# Substitutions in a minibinder against human Mucin-6

Mucin-6 (MUC6) is a gel-forming mucin that helps protect the stomach lining. The site considered here is a surface of beta strands and neighboring loops, with a mix of hydrophobic, polar and charged side chains.

Target sequence: GHCSLEGGSFVTTFDARPYRFHGTCTYILLQSPQLPEDGALMAVYDKSGVSHSETSLVAVVYLSRQDKIVISQDEVVTNNGEAKWLPYKTRNITVFRQTSTHLQMATSFGLELVVQLRPIFQAYVTVGPQFRGQTRGLCGNFNGDTTDDFTTSMGIAEGTASLFVDSWRAGNCPAALERETDPCS

Starting minibinder, 91 residues long: GSEELFERAKELIRRAIEAARRGDFEEAKRLLDEAFKLIEEAARRGLDEELIEALRYAAKLVREGIEAGNPRLIRLAEYILMIVYWEVERR

Predicted complex (target, then binder):
């Protein structure tokens, strides 16, 4: 299964359903029982241009009980808050420079992440067949049916990307100041 | 409780990052000093060592970023703090 995160906040799910959203938060891309140690893959989006509605990917995060790997648009890779020189390896995960413009996170559990650093920060998620029907998040449920790929964190299939994406928020949004009318709140 | 200390330390670090971004380095340093105190108290009470280390490192990065004039370190601290928020919410 293939899920992509491309410029202008475009996403294509594991079931090949494309959508776009405008958000400045951290979102869950992929959760699955197939990821060890309660693993999750997350994406961070922020404002990317002069238009108030333009957002883009600025970091991808793999989070588990043992590893908290951040790959950022400024080409820094950290694990558990420490910057790492590549190639970087744990027992189950290897992060390395695939080309001058791409990094790869390879795993022993069927998840592969390729991050394009230049010219635009983009991400490509590949999962093995054991994930079929067992994924949740912005990459969809990988069940071969695009009609329920917009399933929210509460298990409700939505018809619009915006409600679906909002349900997968995973933390504080870094861009709160663009809507601030009360400087003390 | 020790959870309250941890939550207060997280908020202090977030506020320190905001202060540093607007150039209010005295306020940022004051907030970090208080955050370090709460982090160490939470550590003594046996909170999750991994989360405690993440907060220590985030606070250290903000301080170093201010002292070196390096906004990349402050941004890295923000990513670390985001991970801490997510880890708490997962539970």
């Amino acid at each position: 299964g293939h899920c992509s995160l491309e410029g202008g906040s475009f996403v294509t799910t594991f079931d090949a359903r494309p959508y776009r959203f405008h958000g400045t938060c951290t979102y869950i891309l992929l959760q699955s029982p197939q990821l060890p140690e309660d693993g999750a893959l997350m994406a961070v989006y922020d404002k990317s241009g002069v238009s108030h509605s333009e957002t883009s990917l600025v970091a991808v995060v793999y989070l588990s009980r043992q590893d908290k790997i951040v790959i950022s648009q400024d080409e820094v890779v950290t694990n558990n808050g420490e910057a790492k020189w590549l190639p970087y390896k744990t027992r189950n995960i290897t992060v390395f420079r695939q080309t001058s413009t791409h990094l790869q996170m390879a795993t022993s559990f069927g998840l592969e992440l390729v991050v394009q650093l230049r010219p635009i920060f983009q991400a490509y998620v590949t999962v093995g067949p054991q994930f079929r029907g067992q994924t949740r998040g912005l990459c969809g449920n990988f069940n071969g049916d695009t009609t329920d790929d917009f399933t929210t964190s509460m298990g409700i299939a939505e018809g619009t990307a915006s409600l679906f994406v909002d349900s997968w928020r995973a933390g504080n949004c870094p861009a709160a100041l663009e809507r601030e009318t009360d400087p003390c709140s | 409780g020790s959870e309250e200390l941890f939550e207060r330390a997280k908020e202090l670090i977030r506020r320190a990052i905001e202060a540093a971004r607007r150039g209010d380095f005295e306020e940022a340093k004051r907030l970090l000093d208080e955050a370090f105190k709460l982090i160490e108290e939470a550590a003594r009470r046996g909170l999750d060592e991994e989360l405690i280390e993440a907060l220590r490192y985030a606070a250290k990065l903000v301080r170093e970023g201010i002292e070196a004039g390096n906004p990349r370190l402050i941004r890295l601290a923000e990513y670390i703090l985001m991970i801490v928020y997510w880890e708490v919410e997962r539970r």

All structures and outcomes described here are computed, and none has been measured in an experiment. Each candidate is made from the best design so far, called the parent, and is compared with it.

## Candidate 1: R to K at position 72, I to L at 80, M to T at 82, I to V at 83

These four substitutions in binder helix 4 are predicted to be neutral, leaving the candidate as poor as the starting design. Neither protein can be placed reliably on the target, so there are no trustworthy contacts to compare. The starting design remains the parent.

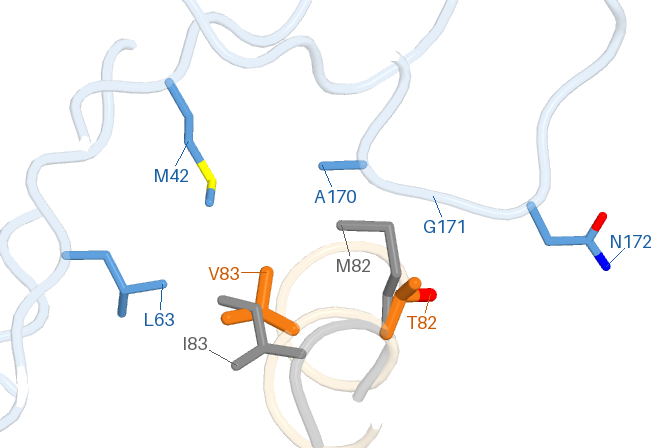
M to T at 82 and I to V at 83, with the old binder laid onto the new pose, old side chains in gray, new ones in orange, and target residues including M42, L63 and A170 in blue. Only one of the repeated predictions is pictured each time, with dashes for its possible hydrogen bonds; the description keeps to bonds found in a majority of the models.

## Candidate 2: E to K at position 78, Y to W at 79, I to V at 83

The calculation rates this trio just as poorly as the parent. It reverses a charge, enlarges an aromatic ring and trims a branched side chain, all in helix 4, but no dependable binding arrangement emerges. None of it is kept.

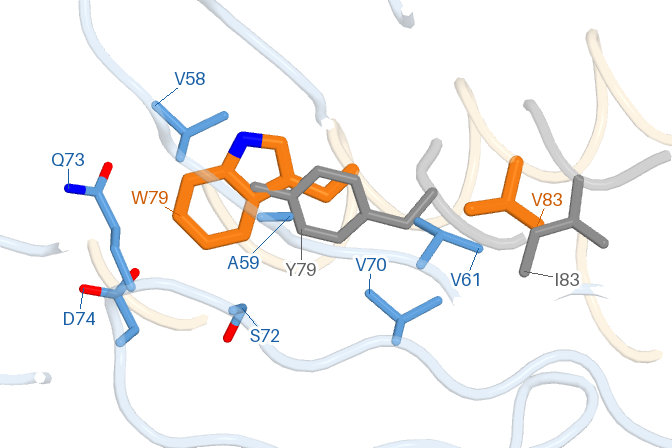
Y to W at 79 and I to V at 83, with target V58, A59, V61 and V70.

## Candidate 3: L to V at position 76, I to L at 80

This pair of helix 4 substitutions is predicted to boost binding. Where the parent has no settled placement, the candidate sits against the target's strands. Binder V76 rests on target V70 and T78, while binder L80 just grazes target V70.

Valine is shorter than leucine and may let the helix lie closer to the sheet, although the two substitutions arrive together and neither can take sole credit. Both are carried forward.

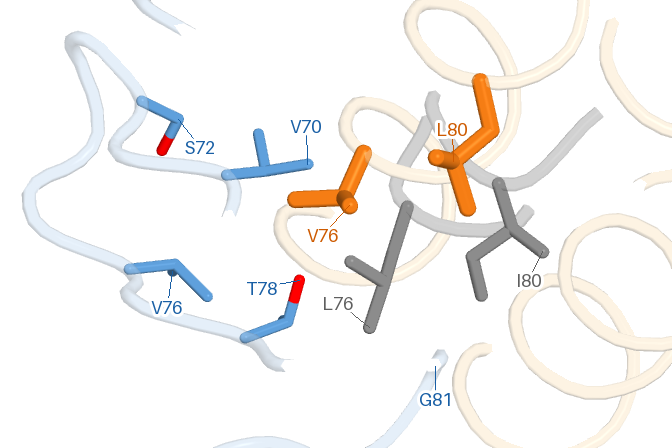
L to V at 76 and I to L at 80, with target V70, V76 and T78.

## Candidate 4: I to V at position 83, E to D at 89

The predicted result for this helix 4 pair is about level with the parent, though the binder's placement becomes uncertain. In the parent, binder I83 lies against a hydrophobic patch formed by target M42, V61 and L63, and binder E89 has no lasting partner. What their shorter replacements touch cannot be established, and the parent stays.

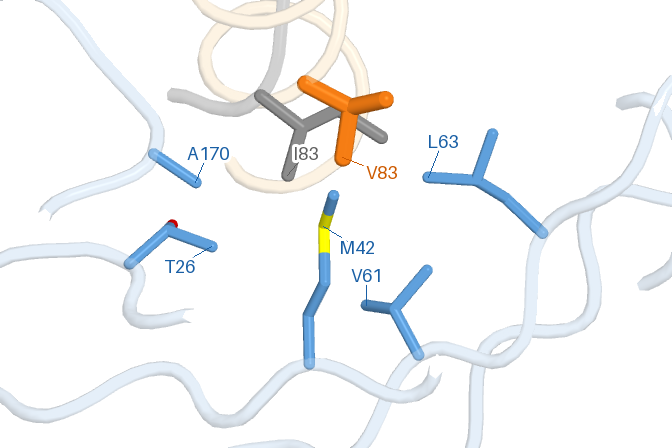
I to V at 83, with target M42, V61 and L63.

## Candidate 5: R to K at position 72, A to V at 77

Together, these helix 4 substitutions bring a large predicted gain. Binder K72 leans on target D74 and V76 as the arginine does, but gives up a hydrogen bond to the D74 backbone. Binder position 77 makes no steady target contact before or after.

The binder also shifts on the target. Its Y57, in helix 3, leaves target K68 and hydrogen bonds to the backbone of target N80, while its L80 meets target K68 and its W86 reaches target G171. Binder K60 loses a salt bridge to target E82, and binder M82 leaves target C25.

A bulkier residue at 77 might adjust how the helices sit together, but that is an inference. Both substitutions enter the new parent.

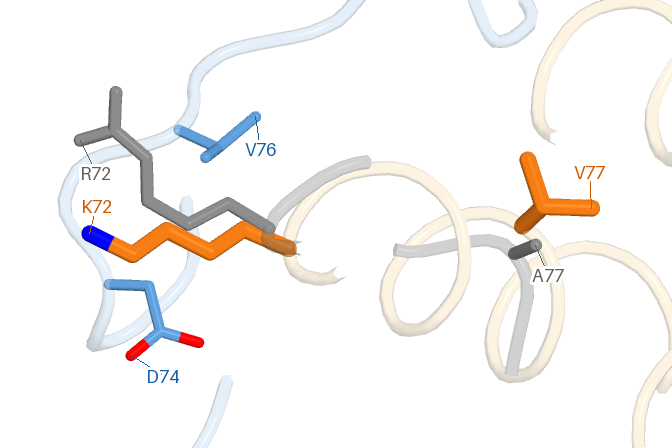
R to K at 72 and A to V at 77, with target D74 and V76.

## Candidate 6: R to D at position 14, K to R at 72, E to D at 89

The calculation sees little difference with these three substitutions. Binder R72 recovers its hydrogen bond to the backbone of target D74, while binder positions 14, in helix 1, and 89 have no regular target partners.

Since arginine returns at no apparent cost, the previous gain probably owes more to V77, though the accompanying substitutions keep this from being a clean test. The parent retains K72.

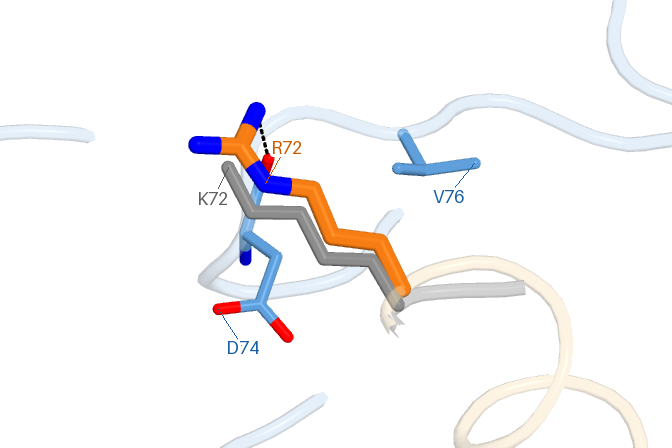
K to R at 72, with target D74 and V76.

## Candidate 7: K to E at position 37, E to R at 78

The two charge reversals are predicted to diminish binding. Binder position 37, in helix 2, does not engage the target in either form. In helix 4, R78 forms a salt bridge to target D46 where the glutamate has no steady contact, and binder L80 slips off target V70.

A new salt bridge is thus no guarantee of improvement. The cost could lie in the lost packing or in altered charge interactions within the binder. Both substitutions are dropped.

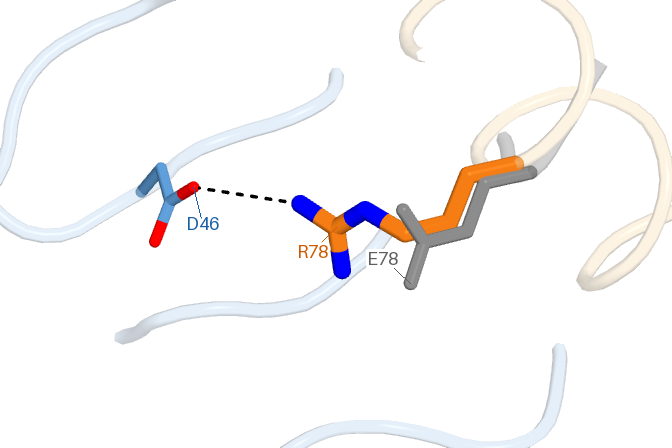
E to R at 78, with target D46.

## Candidate 8: M to Q at position 82

Glutamine at this helix 4 position is predicted to be neutral. The parent's methionine only brushes target A170 and N172, whereas the polar amide hydrogen bonds to target T26. Meanwhile, binder Y57 loses its bond to the target N80 backbone, and binder E87 comes away from target L63. These changes may offset one another, and M82 stays.

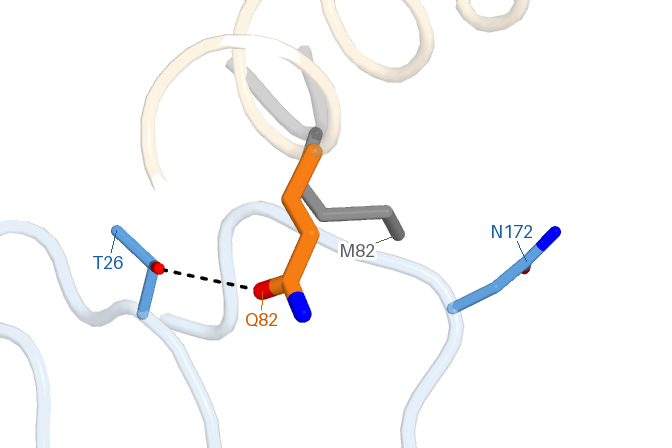
M to Q at 82, with target T26 and N172.

## Candidate 9: E to K at position 78

Lysine here is strongly disfavored by the calculation. Although binder E78 holds no steady contact with the target, this single substitution leaves the binder without a reliable placement. The contacts do not explain so large a loss, and the parent is unchanged.

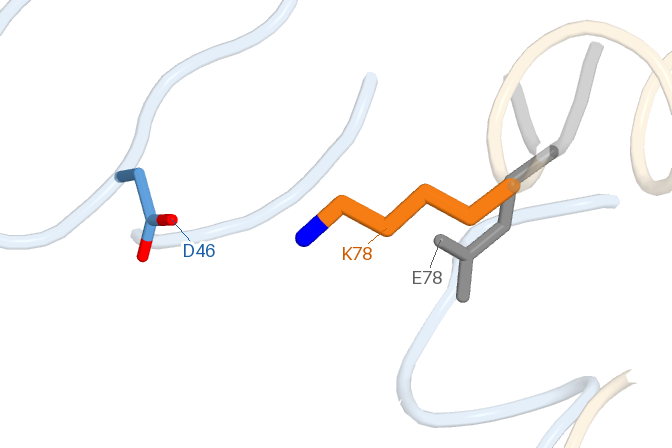
E to K at 78, with target D46.

## Candidate 10: M to V at position 82, I to V at 83

The two valines are predicted to be beneficial. Binder V82 settles on target T26, replacing the methionine's glancing loop contacts. Binder V83 keeps the isoleucine's hold on target M42, V61 and L63, and trades T26 for K68. Nearby, binder W86 exchanges target G171 for L63, and binder L80 loses target V70.

Compact, branched side chains may fit this stretch of sheet more closely. V83 also appears in earlier candidates that show no gain, so its value may depend on its surroundings. The pair is carried forward.

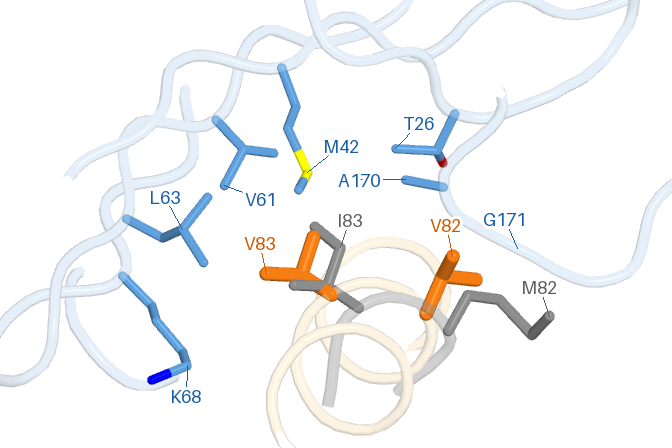
M to V at 82 and I to V at 83, with target T26, M42, V61, L63 and K68.

## Candidate 11: E to P at position 87

Proline late in helix 4 gives a predicted loss. Binder E87 lies along target L63 and forms a salt bridge with target K68. Proline cannot make that bridge and scarcely reaches L63. Packing also changes along the helix, with binder V83 losing target M42.

Because proline lacks the backbone NH needed for helical hydrogen bonding, distortion may add to the cost of the missing charge. The parent keeps E87.

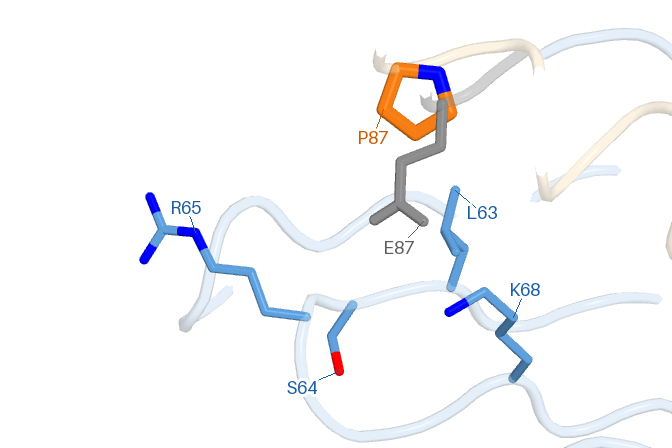
E to P at 87, with target L63, R65 and K68.

## Candidate 12: Y to W at position 79, E to D at 89

Predicted binding hardly moves with this pair. Binder W79 covers target V44, V58 and A59 as the tyrosine does, and extends to S72. Binder position 89 still has no steady partner.

Elsewhere, binder V76 loses target V76 and binder V83 loses target V61, so the larger ring's reach may be offset by poorer packing among its neighbors. Neither substitution is adopted.

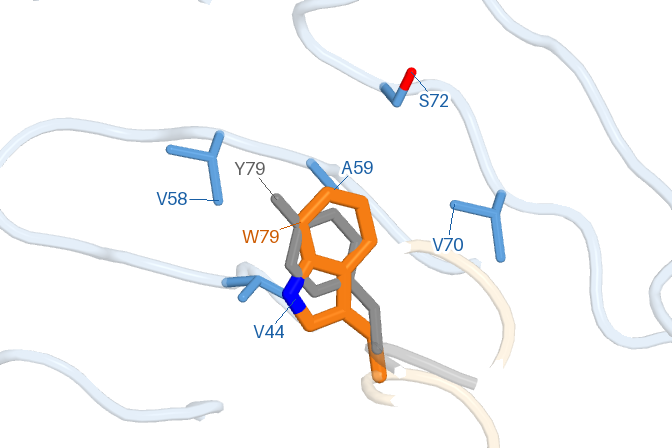
Y to W at 79, with target V44, V58, A59 and S72.

## Candidate 13: G to A at position 65

Alanine in helix 3 is predicted to be neutral. It generally suits a helix better than glycine, but neither residue engages the target here. Binder Y57 gains a hydrogen bond to target N80 and binder L80 regains target V70, without a clear computed benefit. The parent stands.

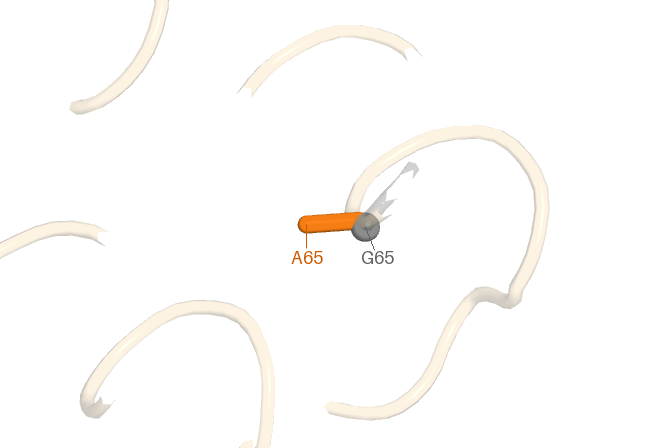
G to A at 65, with no target residue close enough to be drawn.

## Candidate 14: G to A at position 65, E to R at 78

The calculation neither favors nor disfavors this combination. Binder A65 remains away from the interface, while binder R78 makes a hydrogen bond to the backbone of target P174 that the glutamate lacks.

A positive charge at 78 is therefore tolerated in this setting, so charge alone cannot explain the losses in candidates 7 and 9. The substitutions are not kept.

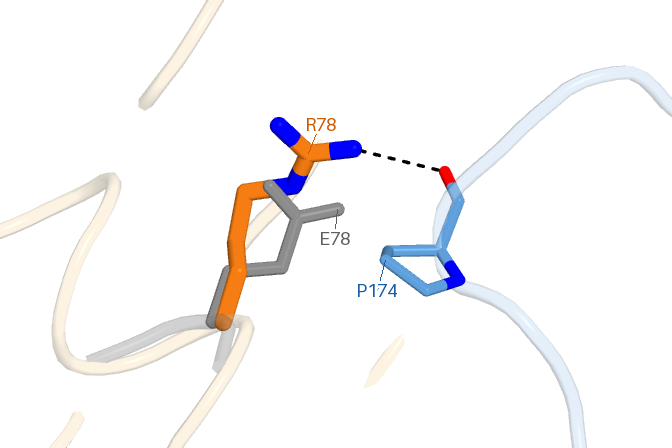
E to R at 78, with target P174.

## The resulting design

The best design overall is candidate 10, with a confidently modelled interface and a large predicted gain over the start. It carries R to K at position 72, L to V at 76, A to V at 77, I to L at 80, M to V at 82 and I to V at 83.

Final sequence: GSEELFERAKELIRRAIEAARRGDFEEAKRLLDEAFKLIEEAARRGLDEELIEALRYAAKLVREGIEAGNPKLIRVVEYLLVVVYWEVERR

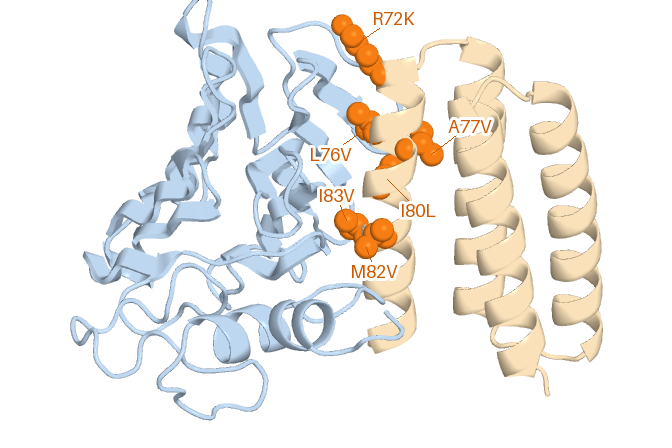
The whole final complex, with the target in pale blue, the binder in pale orange, and side chains that differ from the start as orange spheres.

## What Mucin-6 wants from a binder

The predictions favor one helix laying modestly sized hydrophobic side chains across the target's strands. Binder V76 meets target V70, V76 and T78, binder V82 meets target T26, and binder V83 covers target M42, V61 and L63. Binder L80, V83 and V84 gather around the long side chain of target K68. Binder V77 belongs to the favored set despite having no steady target contact.

Aromatic rings extend this surface, with binder Y79 on target V44, V58 and A59, and binder W86 on target I28, M42, L63 and A170. Tryptophan at 79 appears tolerated but brings no predicted advantage.

Around the edge, the favored design pairs binder R75 with target D74 and binder E87 with target K68, while binder Y57 hydrogen bonds to the target N80 backbone. Either lysine or arginine appears to serve at binder position 72. Binder R91 sits near the like-charged target R65, a possible weakness that remains untested.

The predictions argue against proline at binder position 87, lysine at 78, and the paired charge reversals at 37 and 78. They offer little reward for simply adding a hydrogen bond or salt bridge, and favor conservative substitutions that appear to refine the fit of helix 4.